The target is a putative pterin-4-alpha-carbinolamine dehydratase from Rhodobacterales.

Target sequence: MSDILSDEARHLLLEPLLKNGWALAEGRDALVKTYKFDSFVDAFGWMTRVAMWAEKWDHHPAWRNVYKTVEVELWSHDLGGLCAQDAKLARKMDSLICQSC

Starting minibinder sequence: DKKEDKKLVKKLKKIIKKYKKIKAYGDEEEDLFFEFIEVMERVIHLPEVSKKILDLLAKFMKIAAKRGDAEFFEPVSVYYIALLKKYIKSKANQ

In silico complex, binder last:
């Protein structure tokens, strides 16, 4: 079982994410980001690629897709906050945006 | 506790061995980076830090520095400093 991120892990993992369009949810220990795509198919395709990694890691996002937009929220329900797996998935989500653009 | 410390020492040794074999950054290094973070997040919550963990981190820092690998040197050094402070404080109280 993972732990709530220490100050050290927050420095190492969260600071780069915050610089790359992620934000901390207001009043909650969660990461949020909104992705906008050129088409619904692009959004769904990206979600499908993310889903493959989420299933591999057994760590799934809370997310919402409306047309070309995907709103993502990451946190660990068992812990009530952020753990390393949340940051790992966030980094993968970003990396899959530029894959073969 | 001592059983958890021994388990985490084993994991850290395995991580260092894997690191030595990887020559280029890619998915393997990213997986190893997060494996390292997860082990350190468990170590940092232990009531006491063993000297063996500190010695392994110092070794890991030397290996990363020799390779010019800032991506691994920084996280290893951040945890080394935090755990060293904890270790020194623990010994001062004894």
């Amino acid at each position: 079982m993972s732990d709530i991120l220490s100050d050290e892990a927050r420095h190492l993992l969260l600071e780069p994410l915050l610089k790359n369009g992620w934000a901390l949810a207001e009043g909650r220990d969660a990461l949020v980001k909104t992705y906008k795509f050129d088409s619904f198919v692009d959004a769904f395709g990206w979600m499908t690629r993310v889903a493959m990694w989420a299933e591999k890691w057994d760590h799934h996002p809370a997310w919402r897709n409306v047309y070309k937009t995907v709103e993502v929220e990451l946190w660990s329900h068992d812990l009530g906050g952020l753990c390393a797996q949340d940051a790992k998935l966030a980094r993968k989500m970003d990396s899959l945006i530029c894959q073969s653009c | 506790d001592k059983k958890e410390d021994k388990k985490l020492v084993k994991k850290l040794k395995k991580i260092i061995k894997k690191y030595k074999k990887i020559k280029a950054y890619g998915d393997e290094e990213e997986d190893l980076f997060f494996e390292f973070i997860e082990v350190m997040e468990r170590v940092i919550h232990l009531p006491e830090v063993s000297k063996k963990i500190l010695d392994l981190l110092a070794k890991f820092m030397k290996i990363a520095a020799k390779r010019g690998d800032a991506e691994f040197f920084e996280p290893v050094s951040v945890y080394y400093i935090a755990l060293l402070k904890k270790y020194i404080k623990s010994k001062a109280n004894q």

All structures and outcomes here are computed rather than measured, with each effect judged by comparing predicted interfaces.

The first design changes Phe34 to Ile in the binder's second helix, where the phenyl ring rests against the target's Leu13, Ala87, Lys88 and Arg91. Predicted binding drops, and the starting design remains the parent, on which further replacements are made. Ile34 keeps target Lys88 and Arg91 but loses Leu13 and Ala87. Although binder Ile37 picks up target Leu12 and Leu13, the smaller, branched side chain probably cannot cover the surface that the ring spans.

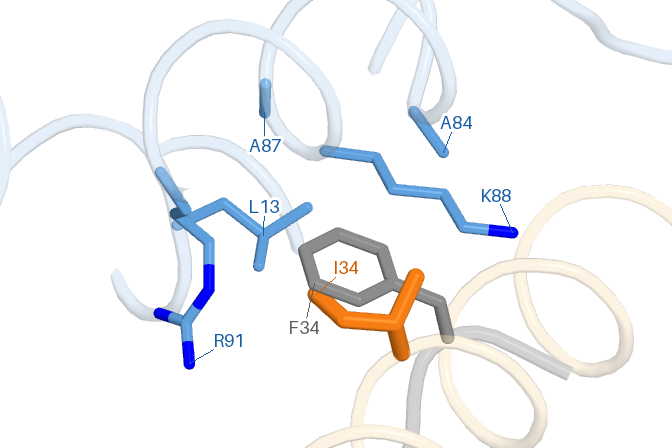
Phe34 to Ile, with the old side chain gray, the new one orange, and target Leu13, Ala87, Lys88 and Arg91 blue. In every panel, a dashed line is a polar contact in that particular model; the text goes by what most predictions agree on, which may be fewer bonds.

Further along that helix, Glu41 to Ser replaces a residue that hydrogen-bonds to the backbone and side chain of Ser6, in a target loop, and touches target Ala9. The modelled interface becomes far weaker. Ser41 makes no lasting contact, presumably because its hydroxyl cannot reach the loop.

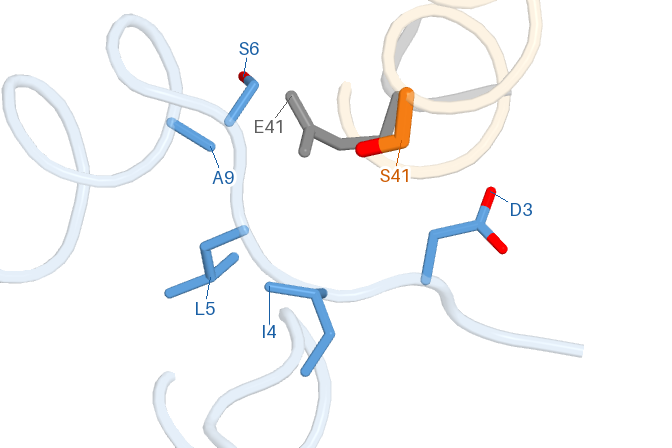
Glu41 to Ser, beside target Ile4, Leu5, Ser6 and Ala9.

The next design combines Arg42 to Asn, Pro75 to Glu and Val78 to Tyr. Binder Arg42 only grazes target Asp3. In the fourth helix, Pro75 and Val78 lie against target Leu12, with Val78 also meeting Glu8. The computed verdict is strongly destabilizing for binding. No reliable arrangement of the complex emerges, so the new contacts are unknown. A charge and a bulky ring may suit the leucine's surroundings poorly, but no single replacement can be blamed.

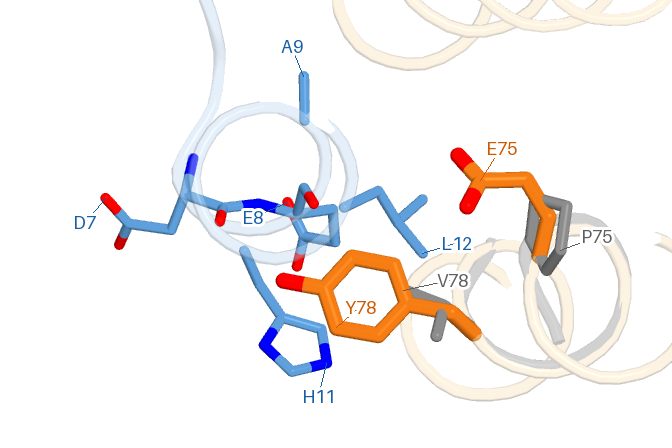
Val78 to Tyr and Pro75 to Glu, overlaid on the parent's pose near target Glu8, His11 and Leu12.

Glu30 to Gln, Phe33 to Met and Glu38 to Leu all fall in the second helix. In the parent, Glu30 forms a salt bridge with target Arg91, Phe33 contacts target Leu13 and Arg91, and Glu38 brushes target Ala84 and Gln85. The set is predicted to leave a poorer binder. Gln30 holds the arginine by a hydrogen bond alone, and Met33 has no stable partner. These losses seem to outweigh the new packing of Leu38 on target Ala84 and Ile37 on target Leu13.

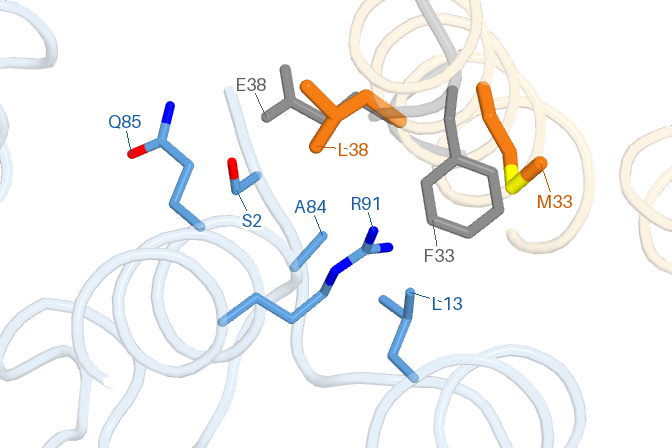
Glu38 to Leu and Phe33 to Met, with target Leu13, Ala84, Gln85 and Arg91.

Phe34 to Ile returns alongside Ile37 to Trp and Pro75 to Leu. The binder's Phe34 covers the patch around target Leu13, its Ile37 skims Leu12, Leu13 and Ala84, and its Pro75 meets Leu12. The prediction classes this design as sharply affinity-reducing. The binder cannot be placed with confidence. Since Ile34 alone costs less, the two larger side chains probably add to the harm, singly or together, perhaps through crowding.

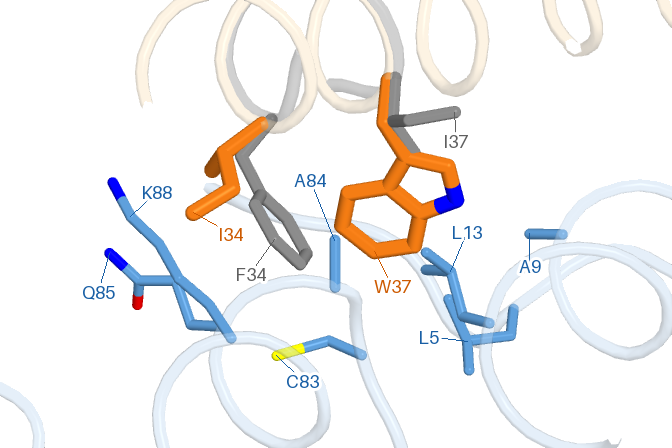
Phe34 to Ile and Ile37 to Trp, overlaid on the parent's pose near target Leu13, Ala84 and Lys88.

Another design joins Tyr25 to His, Phe34 to Leu and Ala82 to Val. Besides the ring at 34, this alters a loop residue at the edge of target Arg91 and a fourth-helix alanine against target Glu8. The binder is expected to hold far more loosely than the parent. His25 has no persistent contact, Leu34 retains only target Lys88 and Arg91, and Val82 stays on Glu8. Binder Ile37 gains target Leu13, but Ile44 leaves target Glu8 and Glu74 leaves target Leu12, suggesting a broadly disturbed fit.

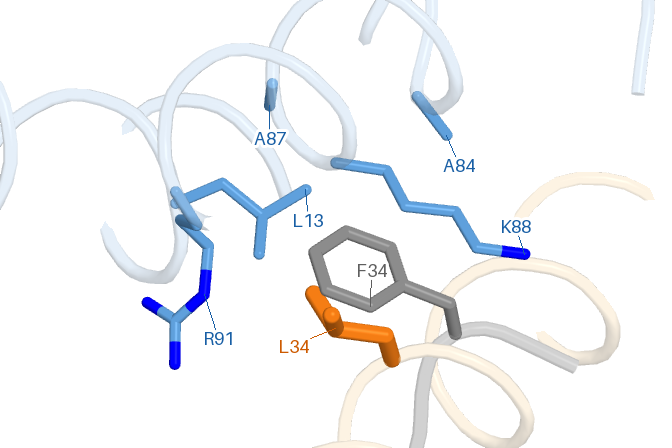
Phe34 to Leu, among target Leu13, Ala87, Lys88 and Arg91.

Phe34 to Leu is then made alone, exchanging the ring that spans target Leu13, Ala87, Lys88 and Arg91. Computed binding falls, though less steeply, so the previous design's other replacements appear to have added to its loss. Leu34 touches only Arg91. Binder Ile37, Glu38 and Glu74 gain contacts with target Leu13, Lys88 and His11, respectively, without making up the difference. As with isoleucine, hydrophobicity seems insufficient without the ring's breadth.

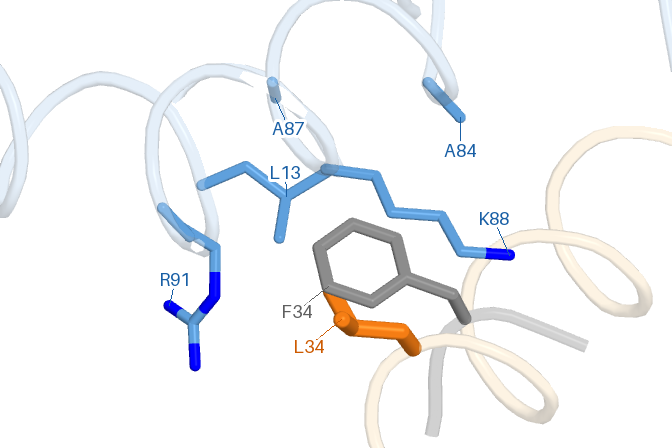
Phe34 to Leu, with target Leu13, Ala84, Ala87, Lys88 and Arg91.

Glu41 to Asn puts a shorter, neutral amide in place of the carboxylate that engages target Ser6 and Ala9. Under this replacement the predicted interface weakens. Asn41 still hydrogen-bonds to the serine's side chain, as binder Tyr79 now does, but the backbone bond and the Ala9 contact disappear. An amide is a weaker acceptor than a carboxylate, which may explain its partial hold on the loop.

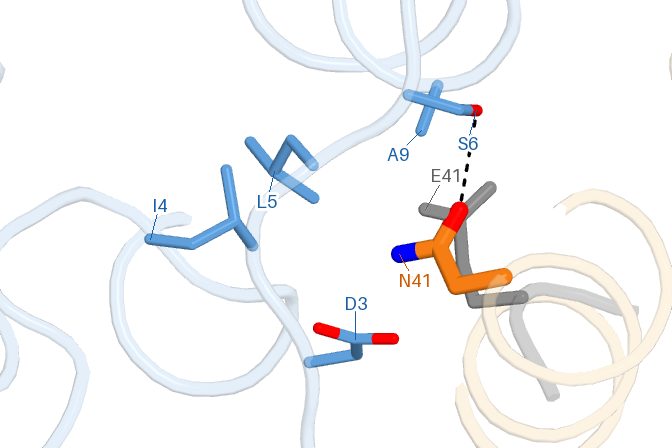
Glu41 to Asn, near target Ile4, Leu5, Ser6 and Ala9.

Glu30 to Ala, Asp31 to Gln and Tyr79 to Arg come next. The two acids pair with target Arg91 and Lys88, respectively, and the tyrosine leans on target Glu8 and Leu12. In the model, the combination is severely destabilizing for binding. It yields no trustworthy pose. Removing the charge pairs and bringing a charge near the leucine could each contribute.

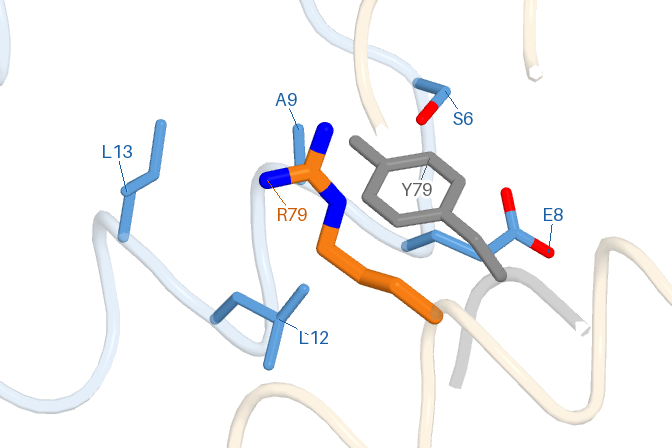
Tyr79 to Arg, overlaid on the parent's pose beside target Ser6, Glu8 and Leu12.

Still working from the starting sequence, a design introduces His45 to Arg, Glu71 to Arg and Ala82 to Ser. Binder His45 lightly touches target Asp3 and Ile4, Glu71 has no regular partner, and Ala82 abuts target Glu8. The result is predicted to be a better binder, and it becomes the parent. Arg45 lies along target Asp3 and hydrogen-bonds to the Ile4 backbone. Ser82 adds a hydrogen bond to target Glu8, which loses binder Ile44, while Arg71 remains unengaged. The new polar bonds plausibly explain the gain, although no replacement is isolated.

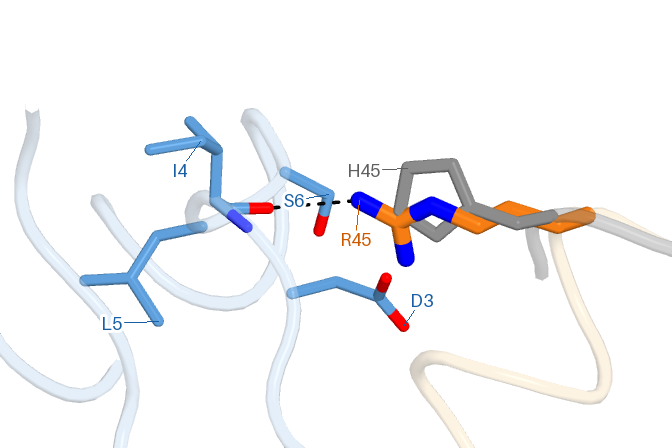
His45 to Arg, alongside target Asp3, Ile4, Leu5 and Ser6.

On this parent, Pro75 to Trp enlarges a residue that sits against target Leu12. The replacement is computed to be affinity-reducing. Trp75 still meets the leucine, but binder Glu74 loses it, and Val78 gains target His11. The indole may be too large to let the fourth helix settle as before.

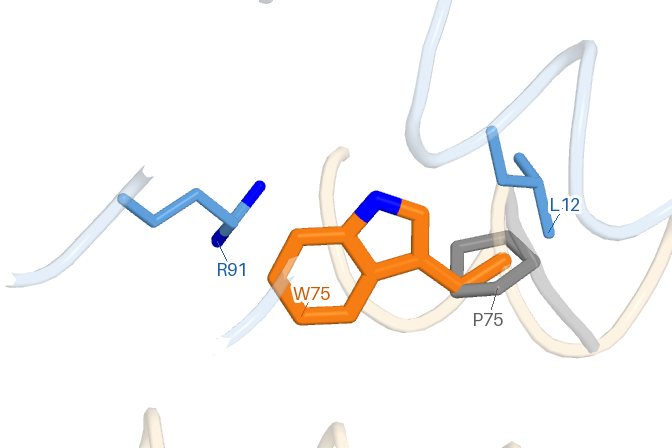
Pro75 to Trp, with target Leu12 and Arg91.

Glu41 to Asp shortens the side chain that bonds to target Ser6 and touches Ala9, while preserving its charge. The modelled binder holds on more tightly than the parent, and Asp41 is carried forward. It keeps the backbone and side-chain hydrogen bonds and now nestles against Ser6 instead of Ala9, while binder Glu38 gains a hydrogen bond to target Ser2. Given the result with similarly sized asparagine, the carboxylate appears to matter, and a shorter link may seat it more snugly.

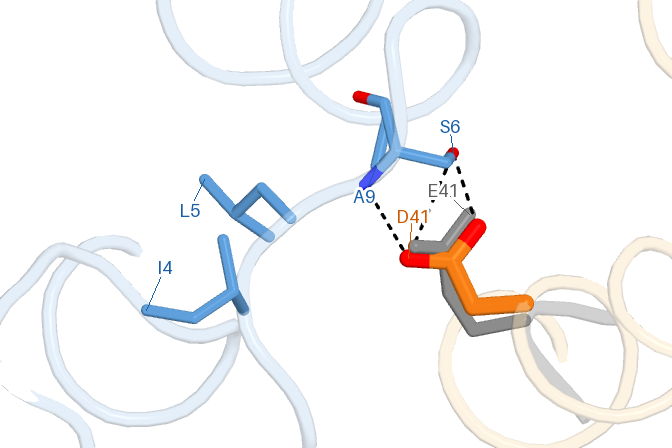
Glu41 to Asp, beside target Ile4, Leu5, Ser6 and Ala9.

Ile44 to Leu moves the branch in a second-helix side chain that now only grazes target Glu8. Predicted binding stays about level, and the parent keeps Ile44. Leu44 makes fuller contact with the glutamate, but hydrocarbon packing against this charged residue apparently adds little here.

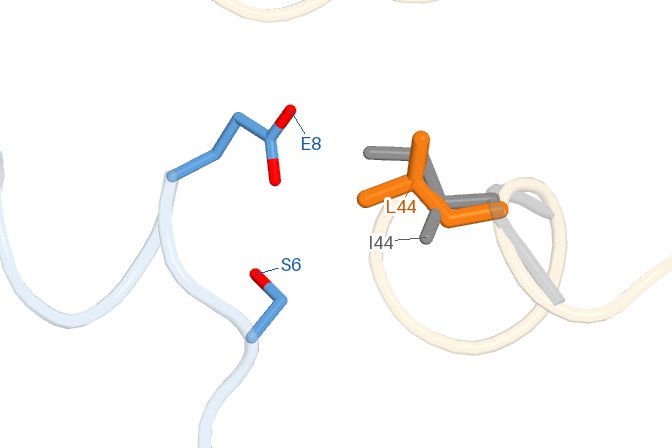
Ile44 to Leu, near target Ser6 and Glu8.

Asp31 to Glu lengthens the acid paired with target Lys88. The interface is expected to become weaker. Glu31 preserves the salt bridge and adds a hydrogen bond to target Trp57, so the contacts do not explain the loss. The cost of ordering a more flexible side chain is one possibility.

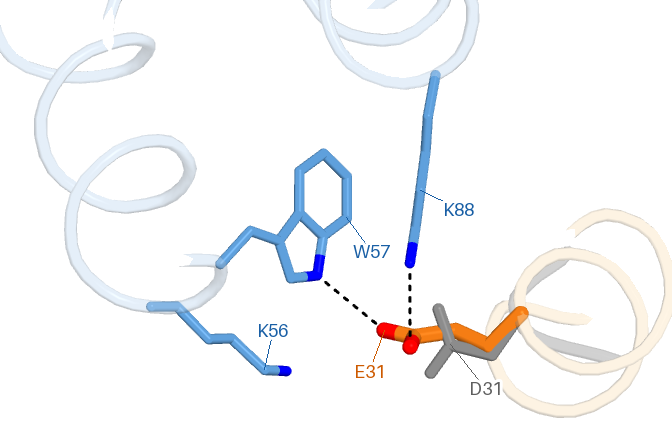
Asp31 to Glu, with target Lys56, Trp57 and Lys88.

Val78 to Gln places a polar residue where valine contacts target Glu8 and Leu12. The predicted verdict is destabilizing for binding. Gln78 keeps only the leucine, which in turn loses binder Glu74. A compact nonpolar group probably fits between these helices better than a long amide.

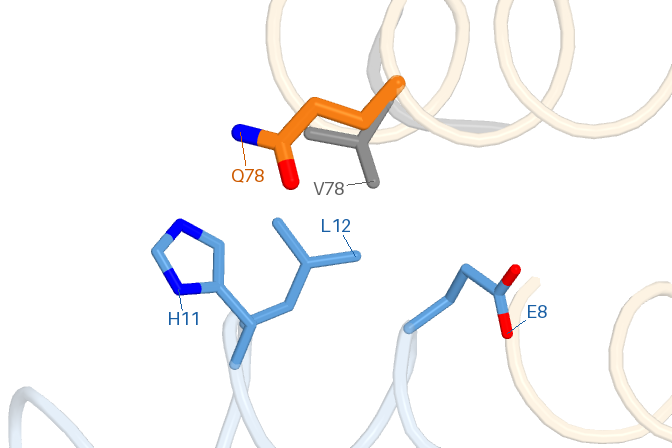
Val78 to Gln, facing target Glu8, His11 and Leu12.

Phe34 to Arg, Glu74 to Leu and Tyr79 to Arg alter both contacting helices. The parent's Phe34 touches target Leu13, Ala84, Ala87, Lys88 and Arg91, while its Glu74 and Tyr79 meet target Leu12, the tyrosine also reaching Glu8. Together they are predicted to make a much poorer binder. Its placement is uncertain. Arginine at 34 might be repelled by the target's basic residues, though that effect cannot be separated from the others.

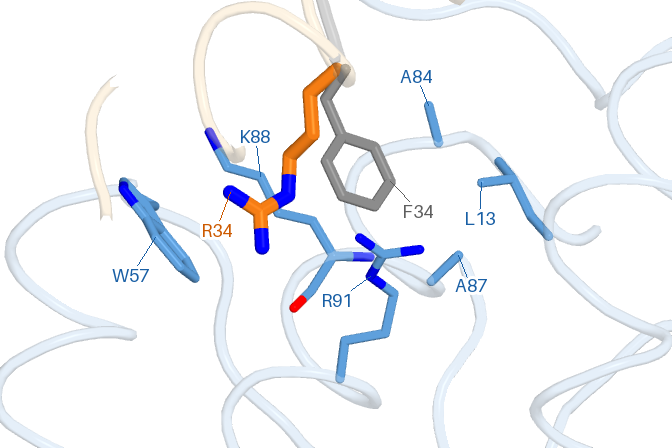
Phe34 to Arg, overlaid on the parent's pose among target Leu13, Lys88 and Arg91.

Asp27 to Glu, Glu30 to Asp and Ile37 to Leu change shapes along the second helix without changing charge. Binder Asp27 touches target Trp53 and pairs with Lys92, Glu30 pairs with target Arg91, and Ile37 skims target Ala9, Leu12 and Leu13. The computed classification is strongly affinity-reducing. Glu27 keeps the tryptophan but switches to target Lys56, Asp30 retains its salt bridge, and Leu37 rests on target Leu13. Binder Glu38 loses target Ala84. Altered salt-bridge geometry may contribute, but the contacts hardly account for so large a loss.

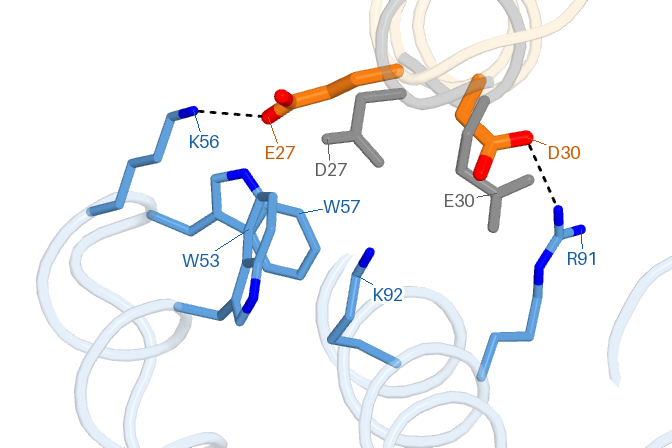
Asp27 to Glu and Glu30 to Asp, with target Trp53, Lys56, Arg91 and Lys92.

Asp31 to Glu, Phe34 to His and Asp41 to His replace, in order, the partner of target Lys88, the ring beside target Leu13 and the acid bonded to target Ser6. This design is modelled as holding much more loosely than the parent. No dependable pose is found. Glu31 is already unfavorable alone, and the histidines plausibly compound this by removing a nonpolar ring and a carboxylate.

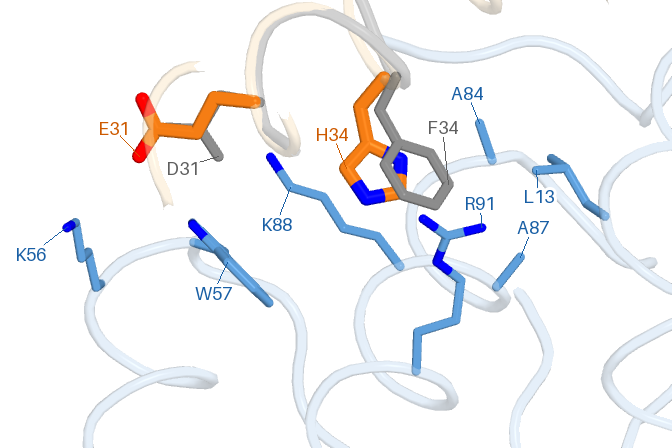
Phe34 to His and Asp31 to Glu, overlaid on the parent's pose near target Leu13, Trp57, Lys88 and Arg91.

Pro75 to Ala exchanges the proline against target Leu12 for a smaller residue. Predicted binding rises, and the replacement is kept. Ala75 maintains that contact, and binder Ile37 gains target Leu13. However, binder Phe33 leaves target Leu13 and Arg91, and binder Arg71 approaches the like-charged Arg91, so the contacts give no clear explanation. Alanine may favor a more regular fourth helix while avoiding the bulk of tryptophan.

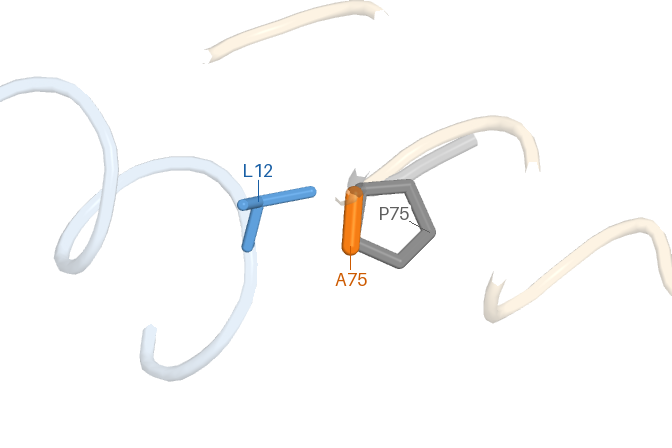
Pro75 to Ala, beside target Leu12.

This design is the best overall and is predicted to bind far better than the start. It carries His45 to Arg, Glu71 to Arg, Ala82 to Ser, Glu41 to Asp and Pro75 to Ala.

Final sequence: DKKEDKKLVKKLKKIIKKYKKIKAYGDEEEDLFFEFIEVMDRVIRLPEVSKKILDLLAKFMKIAAKRGDARFFEAVSVYYISLLKKYIKSKANQ

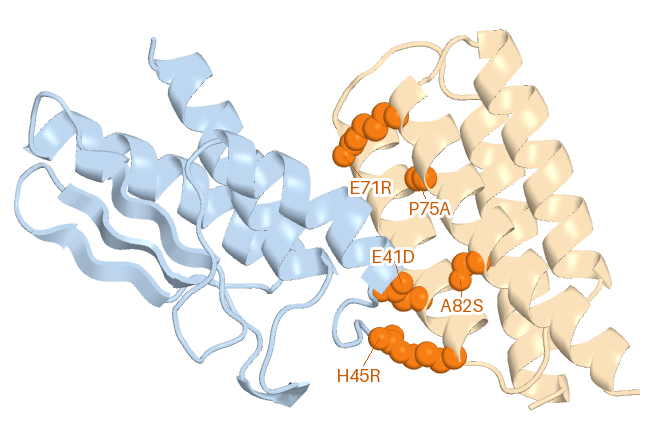
The whole final complex, with the target pale blue, the binder pale orange and side chains that differ from the start as orange spheres.

For this target, the predictions favor a broad nonpolar ring at binder position 34, covering target Leu13, Ala84, Ala87, Lys88 and Arg91. Beside it, binder Asp27, Glu30 and Asp31 complement target Lys92, Arg91 and Lys88, respectively. The target's N-terminal loop is best served by a short carboxylate at 41, bonded to Ser6. Binder Arg45, which in the final complex pairs with target Asp3 and bonds to the Ile4 backbone, and binder Ser82, which bonds to target Glu8, are favored as part of a group with Arg71, whose own value is unknown. Around target Leu12, the preference is for compact nonpolar residues at binder positions 75 and 78, with Glu74 and Tyr79 completing the contact.

The predictions argue against isoleucine or leucine at 34, small neutral residues at 41, bulk at 75 and a long polar side chain at 78. They also caution against treating aspartate and glutamate as interchangeable, since the same charge at a different reach can change the outcome even when its salt bridge survives.